# Designing a nanobody against tetraacyldisaccharide 4'-kinase

The target is a sequence from tetraacyldisaccharide 4'-kinase of Gammaproteobacteria: MVGNLTAGGNGKTPVVVWLVEQLQQRGIRVGVVSRGYGGKAESYPLLLSADTTTAQAGDEPVLIYQRTDAPVAVSPVRSDAVKAILA

The starting binder is a 125-residue nanobody (VHH): DVQLVESGGGLVNPGGSLRLSCAASGRDFSRLDIGWFRQAPGKEREFVVAISSRGGTRDAVSLEGRFTISRDNAKNTVYLQINSLRPEDTAVYYCASVIPIIDLGGEERFEVHYWGQGTLVTVSS

Folding the sequences together gives this model.
Amino acid sequence: MVGNLTAGGNGKTPVVVWLVEQLQQRGIRVGVVSRGYGGKAESYPLLLSADTTTAQAGDEPVLIYQRTDAPVAVSPVRSDAVKAILA
Amino acid sequence: DVQLVESGGGLVNPGGSLRLSCAASGRDFSRLDIGWFRQAPGKEREFVVAISSRGGTRDAVSLEGRFTISRDNAKNTVYLQINSLRPEDTAVYYCASVIPIIDLGGEERFEVHYWGQGTLVTVSS
């Protein structure tokens, strides 16, 4: 199993994509949450779909969703994004 | 919805073993990731071990390998084998359906979707 890896800061998207893919390859479902910097949705939390644009969610959440197909949600309030993933 | 029911708790001597069961009903068990947590008196609930829908496992490092998780999809059940029991293992043990969450601004955590009701394990001193 992959050890504890804290992802943070700018420029870490390739590491996050790699981590999500590693977990998925081992059969582990994983969700991704973000504040949504760089985007502006009409309402939050925003659970990403195939139609979600970078204008709505920001570049990083959209890239991760498109590359991994993992559930991704954005919200200025972290707990709301988590709830959207779990719903 | 998913319902999770723990069983197998009881009073046990130090050094003994117990096997806890978590029976799931409702939705398709084979797609659930299941974790075990415990709460000792006066302490916060803590993560013990988890097993993914595909059988991958992840445990808390501090437990020194004494806790082994397995699943039987035909019986919709997850098992927690606890060996070499110590008085410090006295706690209410909860199974839960879980999902790991990566926060792009921070840290990875397990989040709980459904909790079981808990089963008490008491290790005599």

The site on the target includes a strand from V30 to S34 and the loop before it, G27 to R29. Nearby helices present hydrophobic residues such as V16, L19, L23, I64, V82 and L86, along with the charged R26, E60 and R78. The nanobody starts with CDR3 along the strand and CDR2 beside the loop. Numbering is sequential along each chain and follows no antibody scheme.

All structures here are computer models, and every effect on binding is predicted from them rather than measured.

## CDR3 along the target strand

Round 1 makes two CDR3 edits, I99V and L104M, and predicted affinity increases. The shorter V99 still touches the target's L86 but lets go of R29 and V30. L104 lay among target residues V16, V32, S34, E60, P61 and I64, with a backbone hydrogen bond to V33; the flexible methionine keeps only S34 and I64. The binder's D103 also loses its salt bridge to the target's R78. These mostly lost contacts do not explain the gain. Both edits are carried forward.

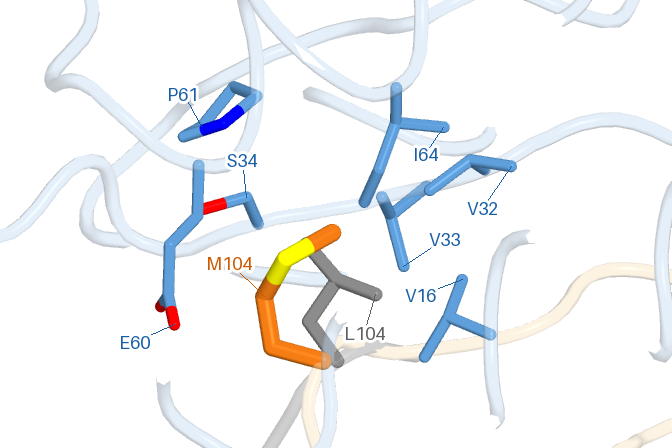
L104M near target residues V16, S34, E60 and I64, with the old side chain in gray, the new one in orange and the target's residues in blue. Dashes in these pictures mark polar contacts in a single prediction; only those that persist from model to model count as bonds in the text.

Round 2 tries D103V in CDR3, and predicted affinity decreases sharply. The aspartate only grazed the target's V16 and V33, yet with valine the model cannot place the binder with confidence. D103 may help shape the loop or offset the charge of the target's nearby R78, but both ideas are inferences. The aspartate stays.

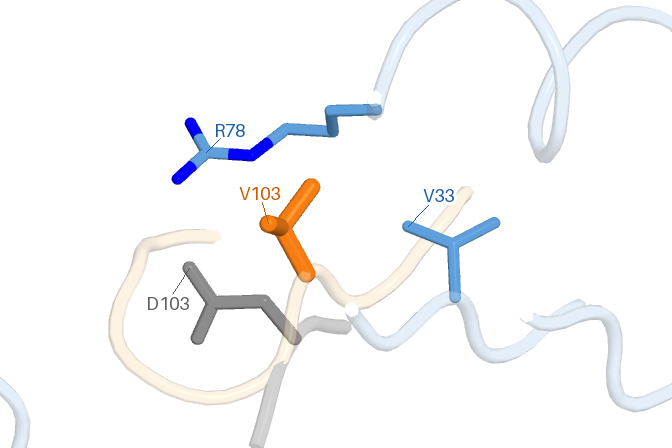
D103V with target residues V33 and R78.

With I102V and H113E, both in CDR3, round 3 increases predicted affinity. V102 gives up the target's V16 but retains L19, V20, V30 and the backbone hydrogen bonds to G31 and V33. Valine is well suited to this kind of strand pairing. E113 stays against the target's L86, without the histidine's hydrogen bond to that backbone. Elsewhere, the binder's D33 gains a salt bridge to the target's R29. Either edit could be responsible, and both enter the best design so far.

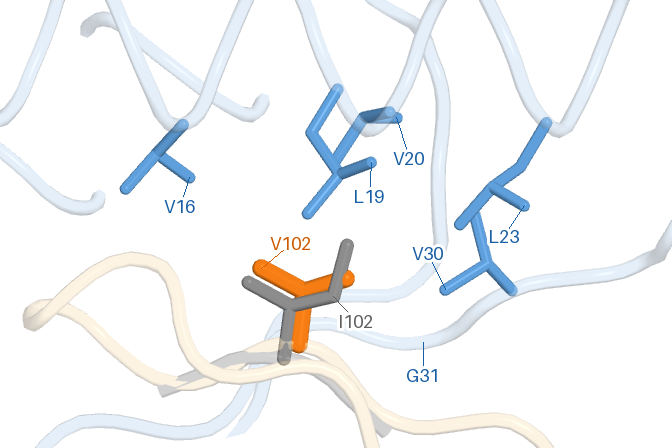
I102V with target residues V16, L19, V20, V30 and G31.

## Around the target's I28 and R29

Round 4 pairs S53D in CDR2 with V99F in CDR3. Predicted affinity decreases. S53 formed a hydrogen bond to the target's R29, whereas the aspartate hardly meets that arginine despite its opposite charge. V99 touched the target's L86, and the phenylalanine spreads onto R29, V30 and I85 too. The lost bond or crowding by the ring may outweigh that extra contact. Neither edit is kept.

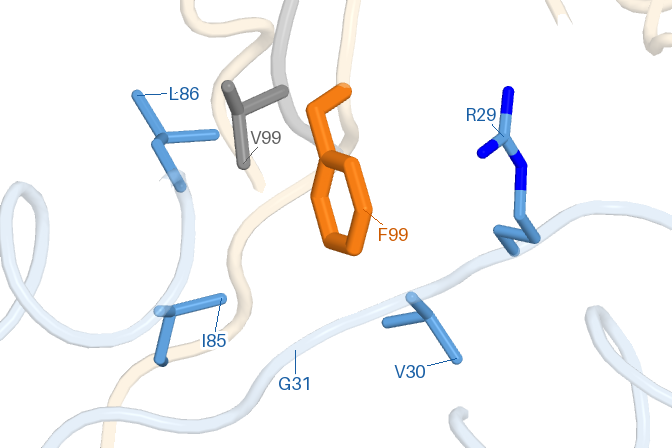
V99F with target residues R29, V30, I85 and L86.

Predicted affinity increases in round 5, whose only edit is P100L in CDR3. Proline lay against the target's I28 and V30, with a backbone hydrogen bond to G31. Leucine keeps I28 and that bond, trades V30 for L23, and adds a backbone bond to R29. Unlike proline, it has a backbone NH to donate, so longer strand pairing and a good hydrophobic fit probably both help. The binder's D33 also switches from a salt bridge with R29 to a hydrogen bond with its backbone. L100 is carried forward.

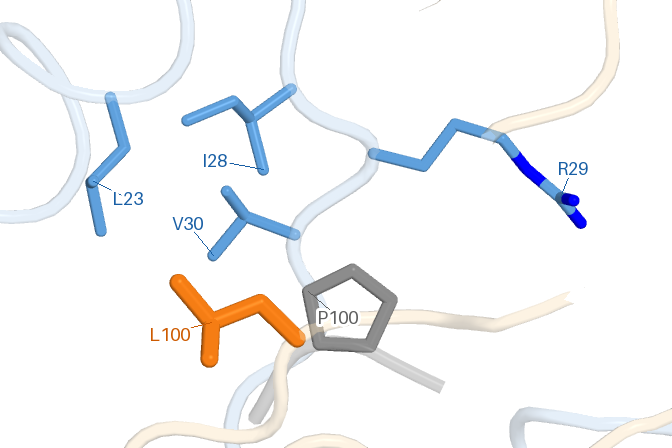
P100L with target residues L23, I28, R29 and V30.

Round 6 combines D33W in CDR1 with E108M in CDR3, for a large decrease in predicted affinity. Tryptophan rests on the target's I28, abandoning the aspartate's contact and hydrogen bond with R29. Methionine touches the target's L19 just as glutamate did. The clearer change in contacts makes position 33 the likelier cause, though the pair cannot be separated. Both edits are dropped.

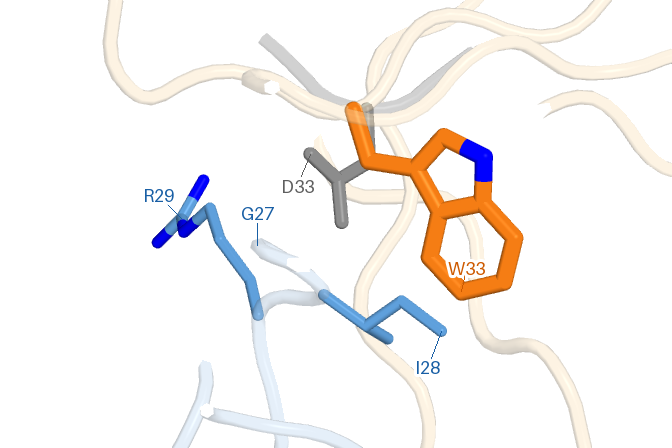
D33W with target residues G27, I28 and R29.

S53T, alone in round 7, leaves predicted affinity essentially unchanged. Serine and threonine at this CDR2 position both just brush the target's G27, so the added methyl group seems to find little to do. The design keeps serine.

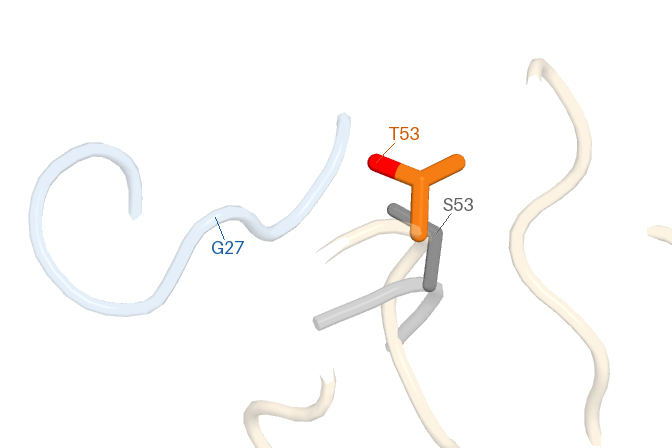
S53T with target residue G27.

Round 8 introduces D33N in CDR1 and D103L in CDR3, and predicted affinity decreases steeply. Asparagine touches the target's I28 and R29 but lacks the aspartate's charge and loses the hydrogen bond. L103 sits more firmly against the target's V33 than D103 did, while the binder's E111 loses its salt bridge to R78. Removing two acids from an interface bordered by target arginines is plausibly costly, although either edit might account for the result. Both aspartates remain.

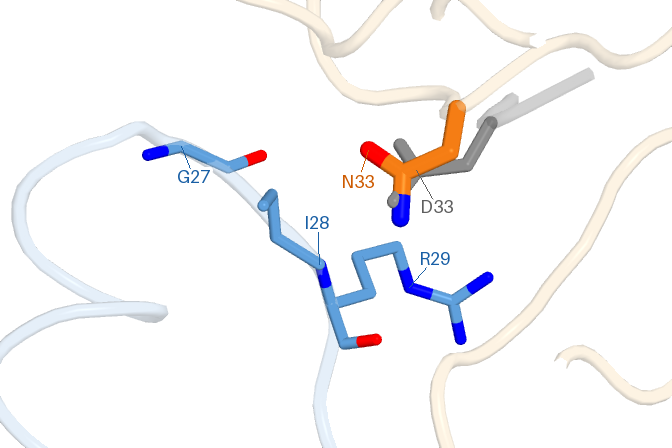
D33N with target residues G27, I28 and R29.

In round 9, S53H in CDR2 and E113W in CDR3 together decrease predicted affinity. Histidine reaches a hydrogen bond with the target's R29, where serine only skimmed G27. However, E113 has its own salt bridge to R29 in the best design so far, and tryptophan exchanges it for contact with the target's L86. The new contacts apparently fail to replace that charge pair, and the edits are discarded.

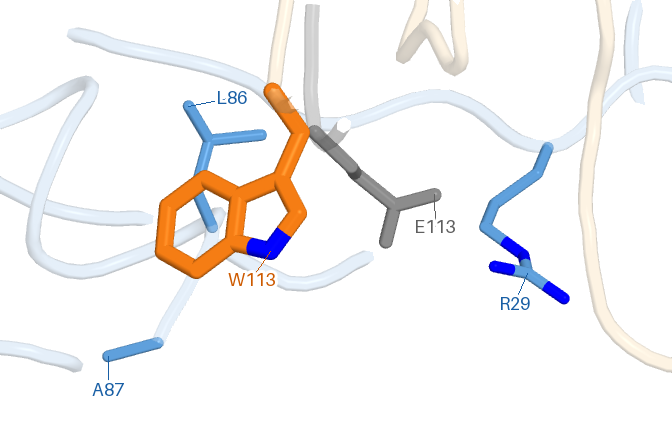
E113W with target residues R29, L86 and A87.

Round 10 tests D33Y in CDR1 with V98W in CDR3. The decrease in predicted affinity is large. Tyrosine settles on the target's I28 and loses the hydrogen bond to R29, while position 98 has only marginal contact with R29 before and after. The salt bridge from the binder's E111 to R78 also disappears. Every replacement of D33 so far loses the same hydrogen bond, which suggests that it matters, though each comes with a second edit. Neither change is retained.

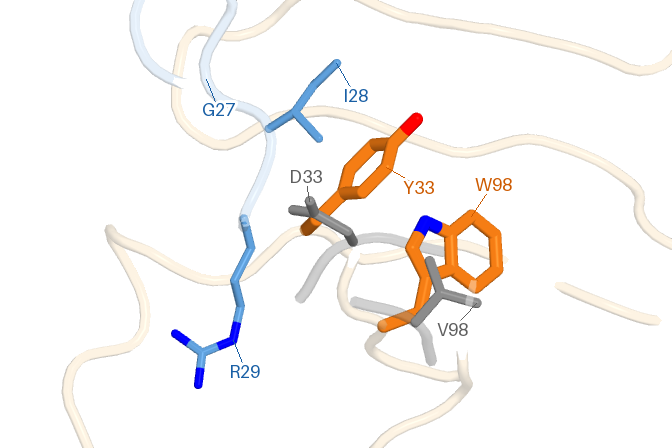
D33Y and V98W with target residues G27, I28 and R29.

## The hydrophobic face by the target's L19 and L23

Round 11 brings two conservative edits, S52T in CDR2 and L100I in CDR3, and predicted affinity decreases greatly. Threonine stays against the target's I28 but loses serine's hydrogen bond to the R26 backbone. Isoleucine preserves leucine's contacts with the target's L23 and I28, and its backbone bonds. Both new side chains branch close to the backbone and may fit awkwardly around I28, but the contacts alone hardly explain so large a loss. S52 and L100 stay.

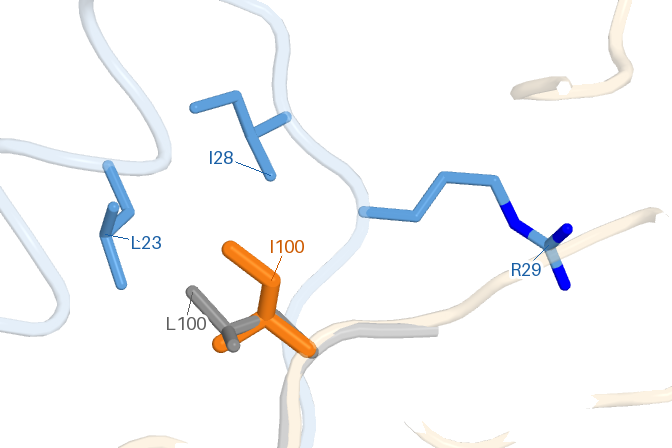
L100I with target residues L23, I28 and R29.

Predicted affinity decreases with round 12's R54P in CDR2 and L100E in CDR3. Proline touches the target's G27 as arginine did. Glutamate keeps the backbone bonds and the contact with the target's L23, but moves from I28 to V30. A charge among these hydrophobic side chains is probably unfavorable, and proline may also constrain CDR2. The pair is set aside.

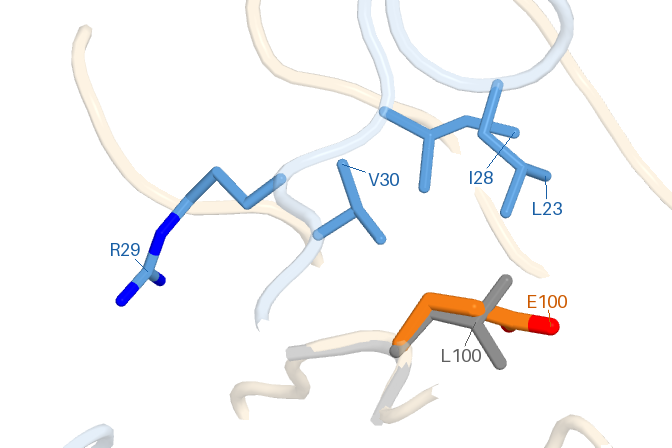
L100E with target residues L23, I28, R29 and V30.

Round 13 places two aromatic rings in CDR3, V102F and E108F, and predicted affinity decreases by a wide margin. F102 holds its backbone bonds to the target's G31 and V33 but shifts from L19 to V16 and V32. F108 adds the target's L23 to the glutamate's contact with L19. The rings may be too bulky to share this helix face, so that matching its hydrophobic character is not enough. Neither is adopted.

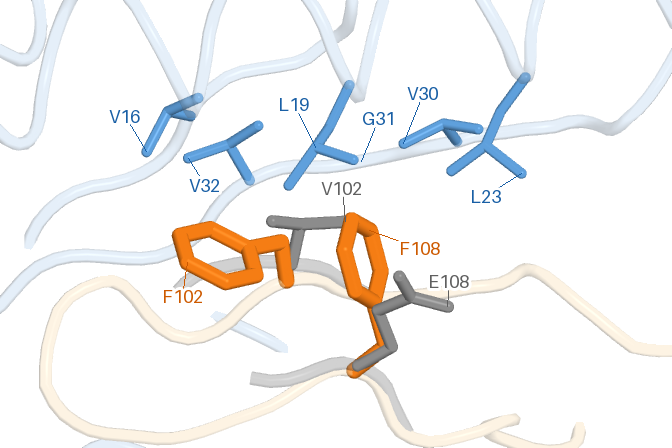
V102F and E108F with target residues V16, L19, L23 and V32.

## CDR2 beside the target's R26

Round 14 makes G56V in CDR2 and V112A in CDR3. Predicted affinity increases. Glycine scarcely reached the target's R26, whereas valine lies against it, and the binder's R58 is no longer close to that like charge. The hydrogen bond from the binder's S52 to R26 is lost. Position 112 only grazes the target's L86 in either form. Better packing and less repulsion make G56V the more plausible source of the gain, though it is not tested alone. Both edits join the best design so far.

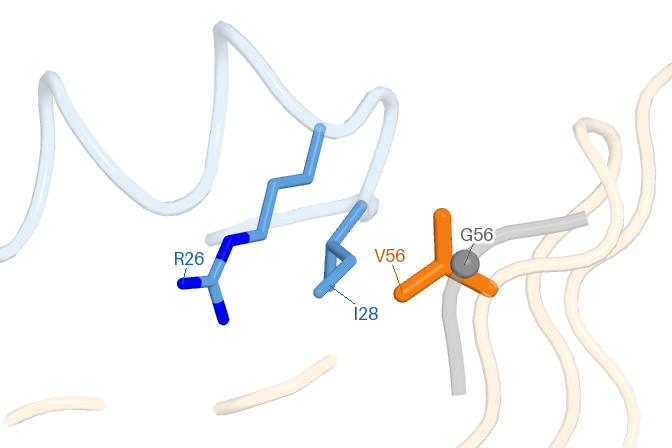
G56V with target residues R26 and I28.

After G55D in CDR2 and E108Q in CDR3, round 15 shows little change in predicted affinity. Position 55 has no lasting contact with the target as either residue, and glutamine meets the target's L19 as glutamate did. This fits a contact at 108 that does not depend on charge. The edits are not taken up.

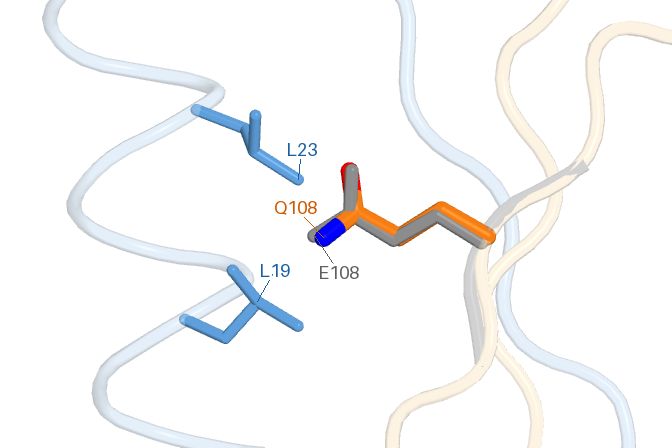
E108Q with target residues L19 and L23.

Round 16 combines R54L in CDR2 with E108Q in CDR3, and predicted affinity holds about level. Leucine gives up arginine's hydrogen bond to the target's Q25 backbone, keeps G27 and adds contact with R26. The binder's S52 regains its bond to R26, and Q108 again touches the target's L19. These gains and losses may cancel. The design stays as it was.

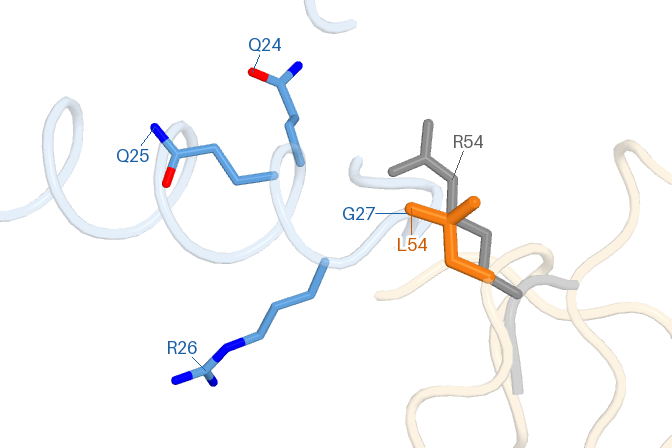
R54L with target residues Q24, Q25, R26 and G27.

## What this target wants from a binder

The best design overall comes from round 14 and carries G56V, I99V, P100L, I102V, L104M, V112A and H113E. Its modelled interface is confident, and its predicted affinity is far higher than at the start.

Final sequence: DVQLVESGGGLVNPGGSLRLSCAASGRDFSRLDIGWFRQAPGKEREFVVAISSRGVTRDAVSLEGRFTISRDNAKNTVYLQINSLRPEDTAVYYCASVVLIVDMGGEERFEAEYWGQGTLVTVSS

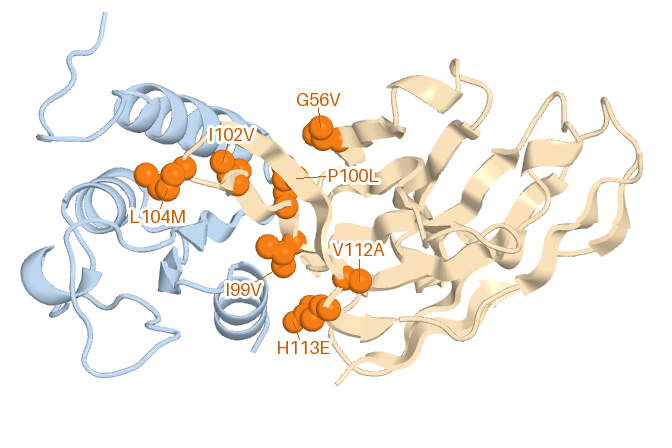
The whole final complex, with the target in pale blue, the binder in pale orange and the side chains that differ from the start as orange spheres.

The predictions favor a CDR3 that pairs with the target's backbone at R29, G31 and V33, through binder positions 100 and 102. Along this stretch they favor aliphatic side chains and methionine: V99 by the target's L86, L100 against L23 and I28, I101 against V33, V82 and I85, a compact V102, and M104 by S34 and I64. Leucine at 100 is the only gain traced to a single edit.

Around that core, they favor acids near the target's arginines: D33 and E113 at R29, and E111 at R78. D103 is worth keeping despite its sparse contact. In CDR2, the favored design has a small S52 against the target's I28 and a valine at 56 against R26. Conservative changes at 53 and 108 appear to be tolerated, as do leucine at 54 and aspartate at 55.

The predictions argue against removing the aspartates at 33 and 103, putting isoleucine or glutamate at 100, and adding aromatic bulk at 99, 102, 108 or 113. Apart from D103V, these warnings rest on paired edits, so the share of each position remains uncertain.